Mutating a minibinder against a bacterial MoaD/ThiS family protein

The site on this bacterial MoaD/ThiS family protein poses a problem of mixed chemistry. Its strands expose aromatic and aliphatic side chains, while the neighboring loops add polar groups, a negative charge and a glycine-rich tail. A helical binder of 92 residues has to cover the greasy surface while accommodating the polar atoms around it. All structures and binding changes described here are computed, and none is measured at the bench.

Target sequence: MNITLQAHGWVKTKIGSSAMEFVLPENSMLIDLLNQLAKTIPDNRLDDIWDKTTGRFLAPIFVIVEQKEVQDFSLRLEEGQTIALISPMAGG

Starting binder sequence: SSPAEEYRRKLYIQLLKNMINKLKIIEELYDRGASKEEKKKLKEQVEDIGEIFGNFKNVFMEQAKKNPEIKELVKEFRKLFAKVYDKVVLNQ

Folding the sequences together gives this model.
Amino acid sequence: MNITLQAHGWVKTKIGSSAMEFVLPENSMLIDLLNQLAKTIPDNRLDDIWDKTTGRFLAPIFVIVEQKEVQDFSLRLEEGQTIALISPMAGG
Amino acid sequence: SSPAEEYRRKLYIQLLKNMINKLKIIEELYDRGASKEEKKKLKEQVEDIGEIFGNFKNVFMEQAKKNPEIKELVKEFRKLFAKVYDKVVLNQ
Repeated sequence: MNITLQAHGWVKTKIGSSAMEFVLPENSMLIDLLNQLAKTIPDNRLDDIWDKTTGRFLAPIFVIVEQKEVQDFSLRLEEGQTIALISPMAGG
Repeated sequence: SSPAEEYRRKLYIQLLKNMINKLKIIEELYDRGASKEEKKKLKEQVEDIGEIFGNFKNVFMEQAKKNPEIKELVKEFRKLFAKVYDKVVLNQ
């Protein structure tokens, strides 16, 4: 399944891109996408804000799917969805 | 509301305040006679703020019904964004 990840503000700087495309297994969950993102980022740089053991951000990050905030990362993804990562903090 | 819901509401307020403050700074820099290169960056920043707000539109609409501070911040954001967008992006 094909999923687009978009990032804004300092999250974009952290990830190194405003948008990334992921190919995930069918029936993947949002947490699977976020773990794959963490593996994709060089030098484990996402690890200071993403804890793969608990499946939680260590900094305030909004995850938006279809204009709704998602706080339960067991959400199943759908083909062609766009996931936005947004920090409430200025700068970063 | 629960402590977790209060924390999320504080994060929404923080995001709105940060976007409003950034729009004020962008307008000030534009009005001071920004260079061609600076104007291009300011335009991109305004467009990014618009995309962030668009991602949160349903969240902010729902929260504004419950929270007078969010309601007032959304009103302030919309008014300021329209003004700054017309000036900086549309050059009006």

In the starting model, binder helix 1 sets R8, L11, Y12 and L15 around target F62. R8 and Y12 also reach target E69, and binder N18 meets target P88 and A90. On helix 2, binder I52, N55 and F56 lie over target I86 and its neighbors, while binder D48 and N58 hydrogen-bond to target H8 and Q67, respectively. Each step mutates the best design so far, called the template, and is compared with it. Mutations always refer to the binder.

1. With L15F, N55K and F56N, the binder is predicted to rank far below the template. In the template, binder L15 touches target F62, I86 and P88, N55 lies against target I64 and I86, and F56 covers target F62, I64 and I86. The variant has no reliable docked arrangement from which to read new contacts. Added bulk at 15, a charge at 55 and a small amide at 56 could each disturb this nonpolar patch, but their effects cannot be separated. The starting design remains the template.

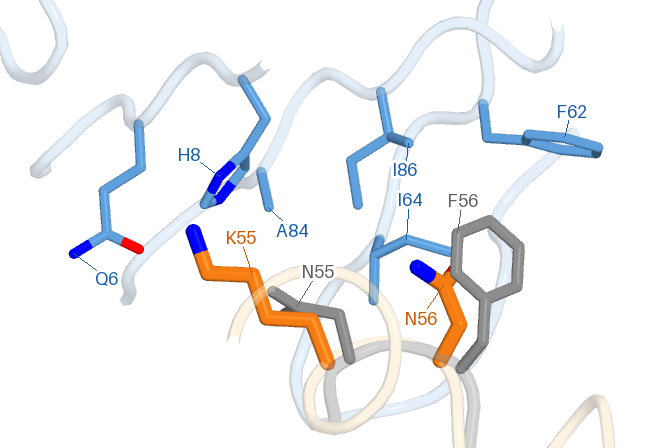
N55K and F56N, laid onto the earlier pose near target F62, I64 and I86, with old side chains in gray, new ones in orange and target residues in blue. These views use one predicted model apiece and draw its polar contacts as dashes; a bond that most other predictions lack is treated as absent in the text.

2. Swap in I52L and the binder ends up weaker in the prediction. Binder I52, on helix 2, rests against target H8 and I86, whereas the leucine variant cannot be placed on the target with confidence. The two side chains are isomers with different branch points, which suggests that this spot depends on shape as well as hydrophobicity. I52 stays.

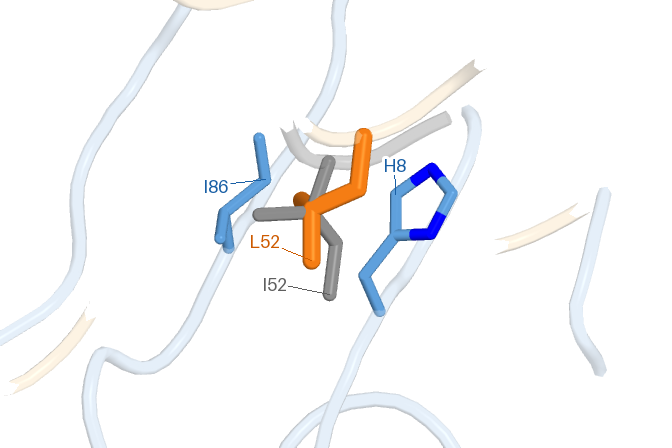
I52L beside target H8 and I86.

3. After N21S, the predicted affinity for the target is about the same. Position 21 lies on binder helix 1, and neither asparagine nor serine holds a lasting contact with the target. Exchanging one small polar group for another here apparently matters little, and the mutation is not carried forward.

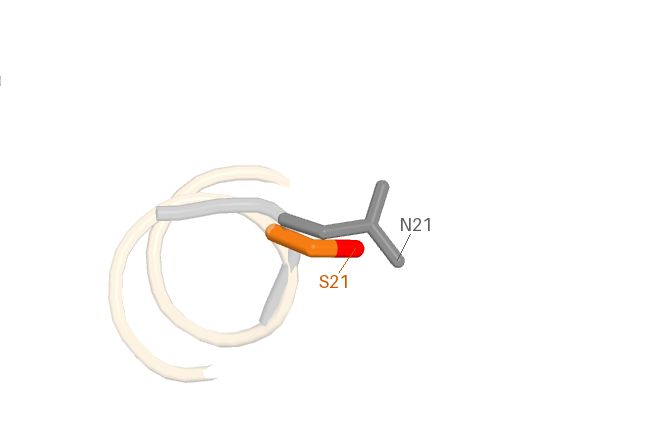
N21S, with no target residue close enough to be drawn.

4. Model output for N18D, I52V and F56H: severely impaired binding to the target. Binder N18 originally hydrogen-bonds to the backbone of target P88 and touches A90, while binder I52 and F56 share target I86. The variant's placement is too uncertain to assign contacts. Aspartate lacks the amide hydrogen-bond donor, valine is a carbon shorter than isoleucine, and histidine brings a polar ring to a greasy surface. Any of these may contribute, and none is kept.

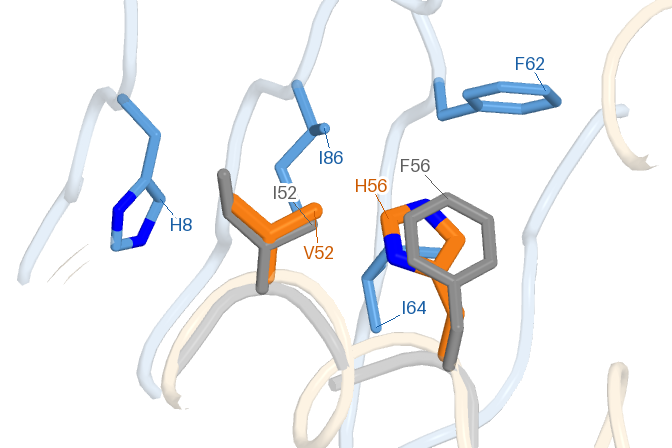
F56H and I52V, laid onto the earlier pose near target H8, F62, I64 and I86.

5. R8A is predicted to render the binder far less potent at binding the target than the template. Binder R8 lays its long side chain against target F62 and Q71 and forms a salt bridge with target E69. With alanine, no dependable binding geometry emerges. A methyl group offers neither the reach nor the charge, so the result suggests that arginine anchors this end of helix 1. R8 is retained.

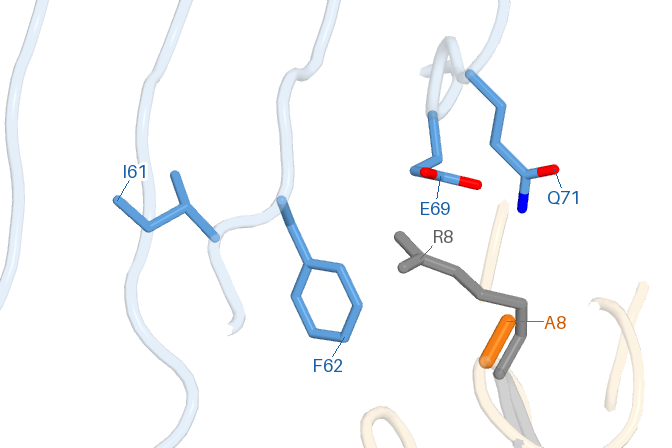
R8A near target I61, F62, E69 and Q71.

6. With F56M, the binder likely ranks far above the template in predicted binding. Methionine on helix 2 touches target F62, I64 and I86, just as phenylalanine does, so the identity of the partners does not explain the gain. One plausible reading is that a flexible, unbranched side chain settles among them more comfortably than a rigid ring while keeping the patch nonpolar. The F56M design becomes the template.

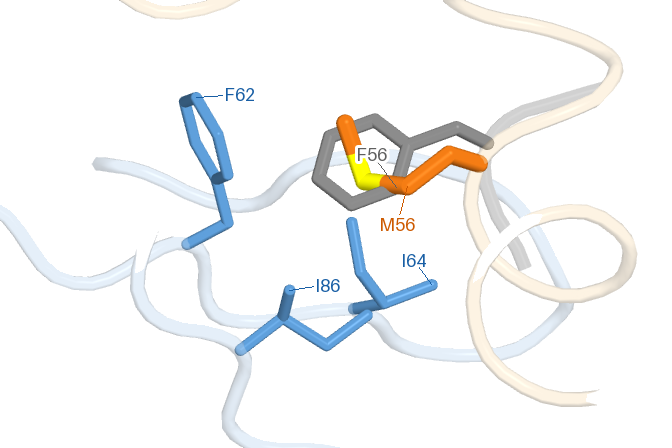
F56M among target F62, I64 and I86.

7. Swap in R8L, L11M and L15I and the modelled binder ends up much weaker. All three positions on helix 1 border target F62, with L11 and L15 also reaching target P88 and R8 pairing with target E69. The variant finds no convincing position on the target. Its new side chains are all hydrophobic, so greasiness alone appears insufficient on this face. The lost charge and the altered shapes are both possible causes, and the template is unchanged.

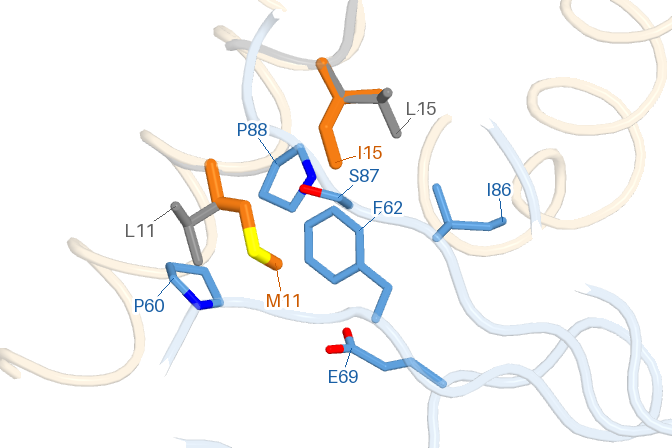
L15I and L11M, laid onto the earlier pose near target P60, F62, I86 and P88.

8. After K22N, the computed affinity is essentially unchanged. In the current template, binder K22 on helix 1 hydrogen-bonds to the backbone of G92, the target's last residue. The shorter asparagine makes no persistent target contact. A bond to a chain end that is probably mobile and exposed to water may be worth little. The template keeps K22.

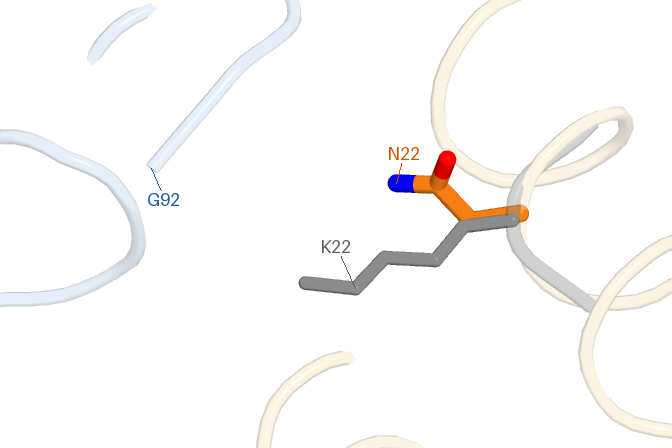
K22N near target G92.

9. Model output for K71A: practically unaltered binding to the target. Binder position 71 is on helix 3 and has no regular contact with the target as either lysine or alanine. This particular charge seems dispensable, but removing it brings no advantage and the mutation is left behind.

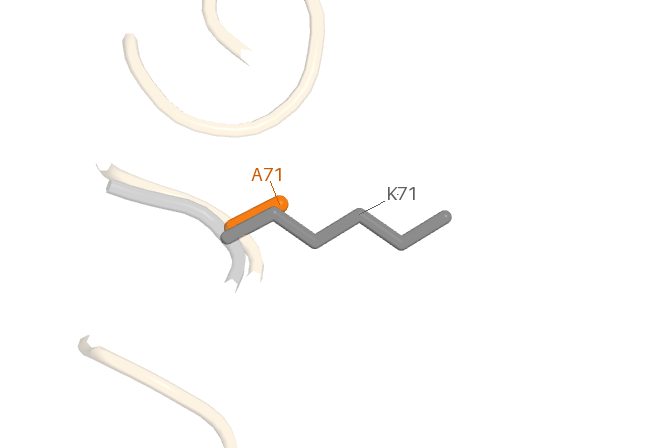
K71A, with no target residue near enough to appear.

10. L29M leaves the binder about as potent as the template in predicted binding. The residue sits late in binder helix 1 and stays off the target before and after the mutation. Methionine is a nonpolar replacement of similar size, which probably explains why it is tolerated. The template stays as it is.

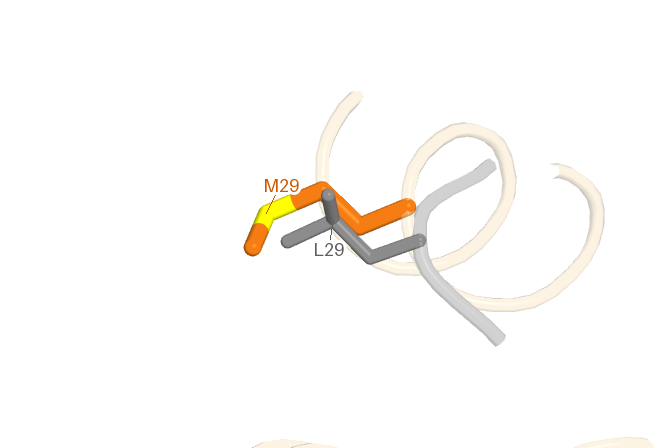
L29M, with no target residue within drawing range.

11. With P68E, the binder is predicted to rank below the template. Neither proline nor glutamate at this position on helix 3 makes a sustained contact with the target, so the contacts do not explain the loss. An indirect effect of the added negative charge is conceivable but untested. The mutation is dropped.

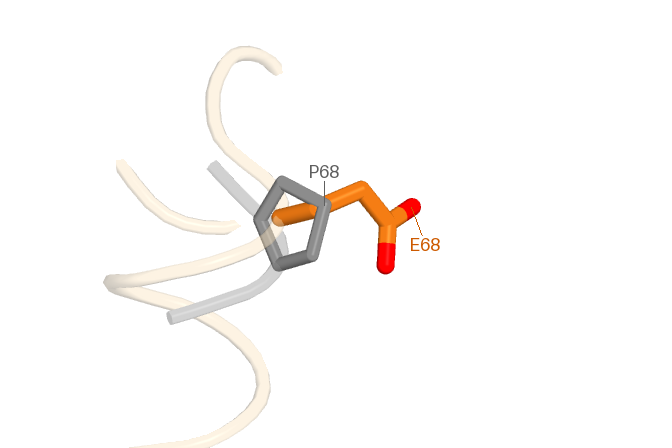
P68E, with no target residue close enough to be shown.

12. Swap in R8L alone and the binder is expected to end up weaker. Arginine lies against target F62 and Q71 and pairs with target E69, whereas leucine only grazes these residues and cannot form the salt bridge. Together with step 5, this suggests that position 8 benefits from length and positive charge, which a compact hydrocarbon cannot supply. R8 stays.

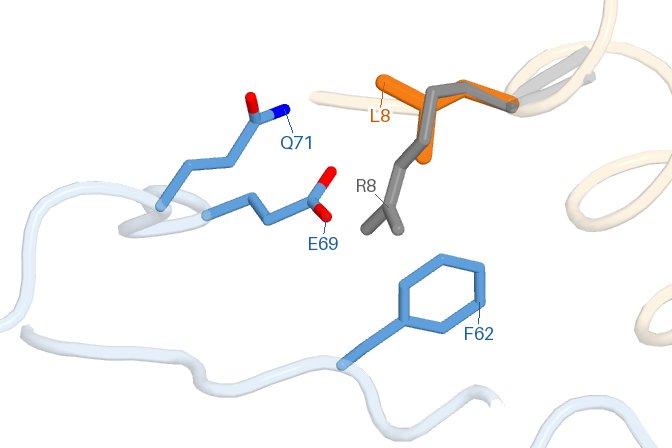
R8L beside target F62, E69 and Q71.

13. After N18G, V59I and P68K, the predicted affinity for the target is higher. Glycine at 18 gives up the contact between asparagine and target A90. On helix 2, the extra carbon of I59 turns a marginal approach to target E69 into proper contact, while position 68 remains off the target. Elsewhere, binder K22 and Q45 gain contact with target M89, and binder D48 settles against target H8. Binder L11 loses target P88, and binder L15 loses target I86. The pattern suggests that the target's tail resettles against the binder, but no single mutation can be credited. All three enter the template.

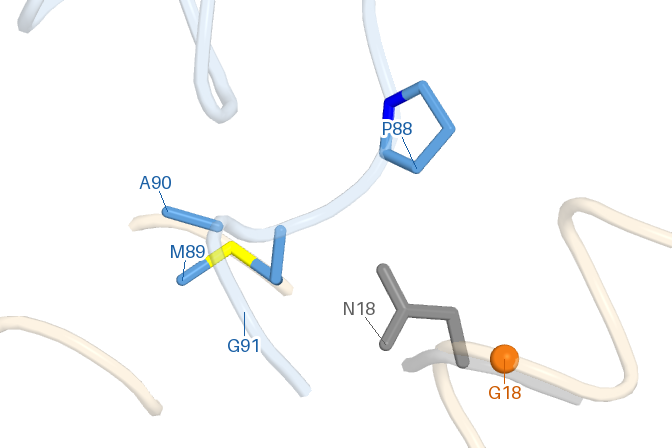
N18G near target P88, M89, A90 and G91.

14. Model output for R8S, Y12D and L15P: greatly impaired binding to the target. In the template, binder R8 and Y12 both touch target F62 and bond to E69, while binder L15 lies against target F62 and P88. No trustworthy complex is obtained for the variant. Serine cannot make the salt bridge, aspartate puts a negative charge near the target's glutamate, and proline tends to break a helix. Their shares of the loss are unknown, and all are discarded.

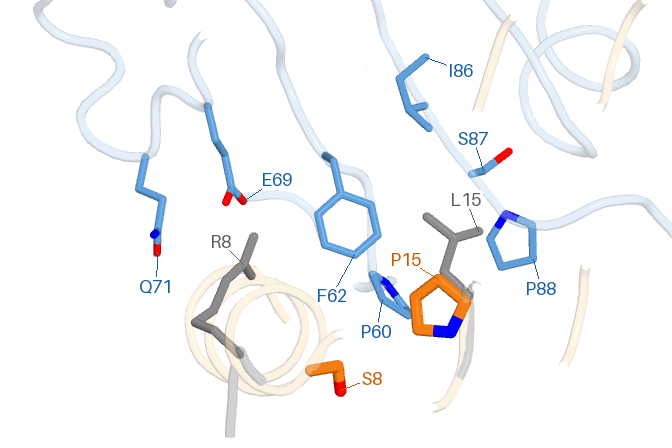
L15P and R8S, laid onto the earlier pose near target F62, E69, Q71 and P88.

15. K22I, N58I and I59V together may render the binder far less potent than the template, according to the prediction. Binder I22 still touches target M89, as lysine does. Binder N58 hydrogen-bonds to both the side chain and backbone of target Q67, but isoleucine can only lean against that residue. Valine at 59 again scarcely reaches target E69. Binder Q45 also loses target M89, and binder D48 loses its packing against target H8 and its hydrogen bond to the G9 backbone. The missing polar bonds are a plausible cause, although no mutation is isolated. The template is retained.

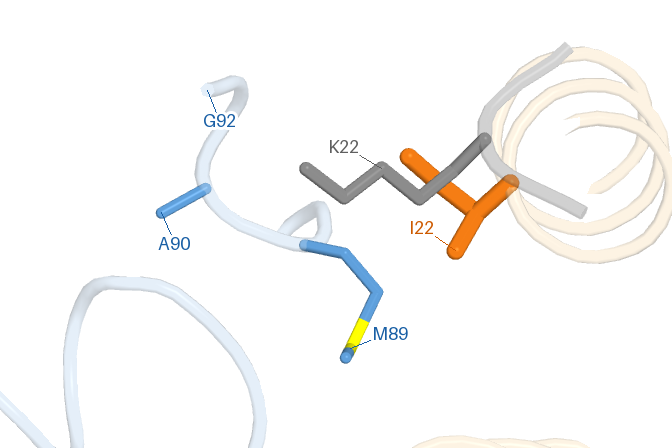
K22I near target M89, A90 and G92.

16. With L11I, the binder likely ranks far below the template in modelled binding. Both isomers touch target F62 from helix 1, so the local contact does not account for the drop. The losses appear farther away, where binder K22 and Q45 leave target M89 and binder D48 no longer rests against target H8. Branching closer to the backbone may shift how the helix sits and loosen the far side of the interface. L11 stays.

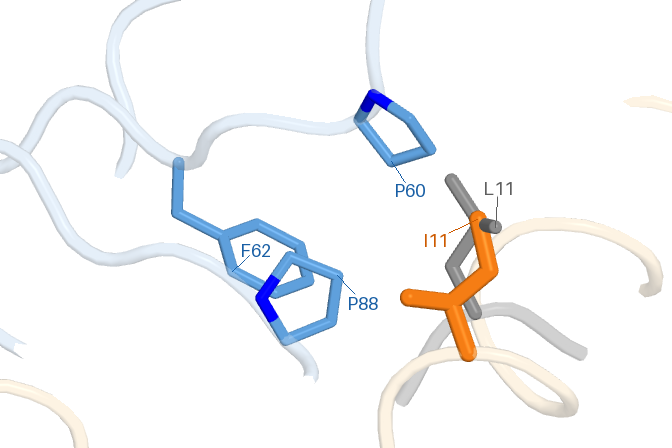
L11I beside target P60, F62 and P88.

17. Swap in M19L and the binder ends up stronger in the prediction. Methionine at this position on helix 1 has no stable target contact, and leucine just brushes target M89. So light a touch hardly explains the gain. Leucine may also firm up the binder's own packing next to the target's tail, though that is an inference. M19L is carried forward.

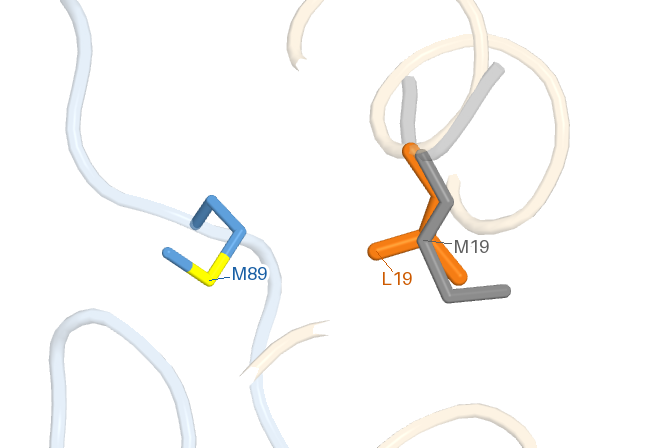
M19L near target M89.

The best design overall comes from step 17 and carries N18G, M19L, F56M, V59I and P68K. It is predicted to bind far better than the starting design, and its interface is modelled with confidence.

Final binder sequence: SSPAEEYRRKLYIQLLKGLINKLKIIEELYDRGASKEEKKKLKEQVEDIGEIFGNMKNIFMEQAKKNKEIKELVKEFRKLFAKVYDKVVLNQ

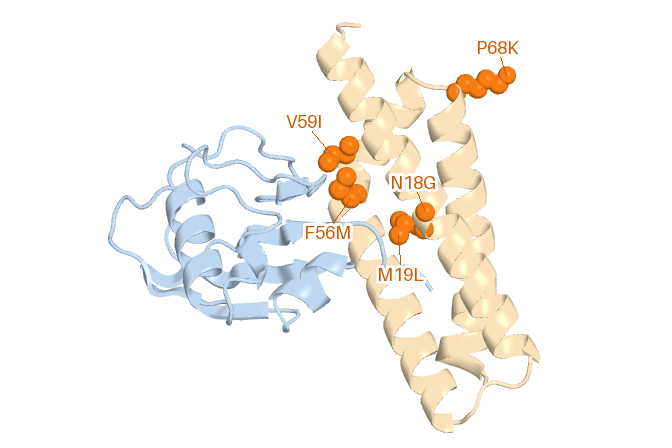
The whole final complex, with the target in pale blue, the binder in pale orange and side chains that differ from the start as orange spheres.

The predictions favor a closely fitted nonpolar center over target F62, I64 and I86. Flexible methionine is preferred to phenylalanine at binder position 56, while leucine at 11 and isoleucine at 52 each do better than their isomer. Binder L15 completes this center against target F62 and P88. In the final model, target M89 is also surrounded by binder K22, Q45, D48, I49 and I52.

At the rim, the predictions favor a long, positive arginine at binder position 8 to pair with target E69, which binder Y12 and I59 also contact. The final model has the amide of binder N58 bonded to target Q67, and the carboxylate of binder D48 engaging target H8, the G9 backbone and K12, though neither binder residue is tested alone. Binder positions 21, 29 and 71 tolerate the replacements tried. The predictions argue against shortening and neutralizing R8, changing the branching at 11 or 52, and placing glutamate at 68. Polar residues at 56, proline at 15 and a hydrocarbon at 58 also look unfavorable, with the caution that each appears only alongside other mutations.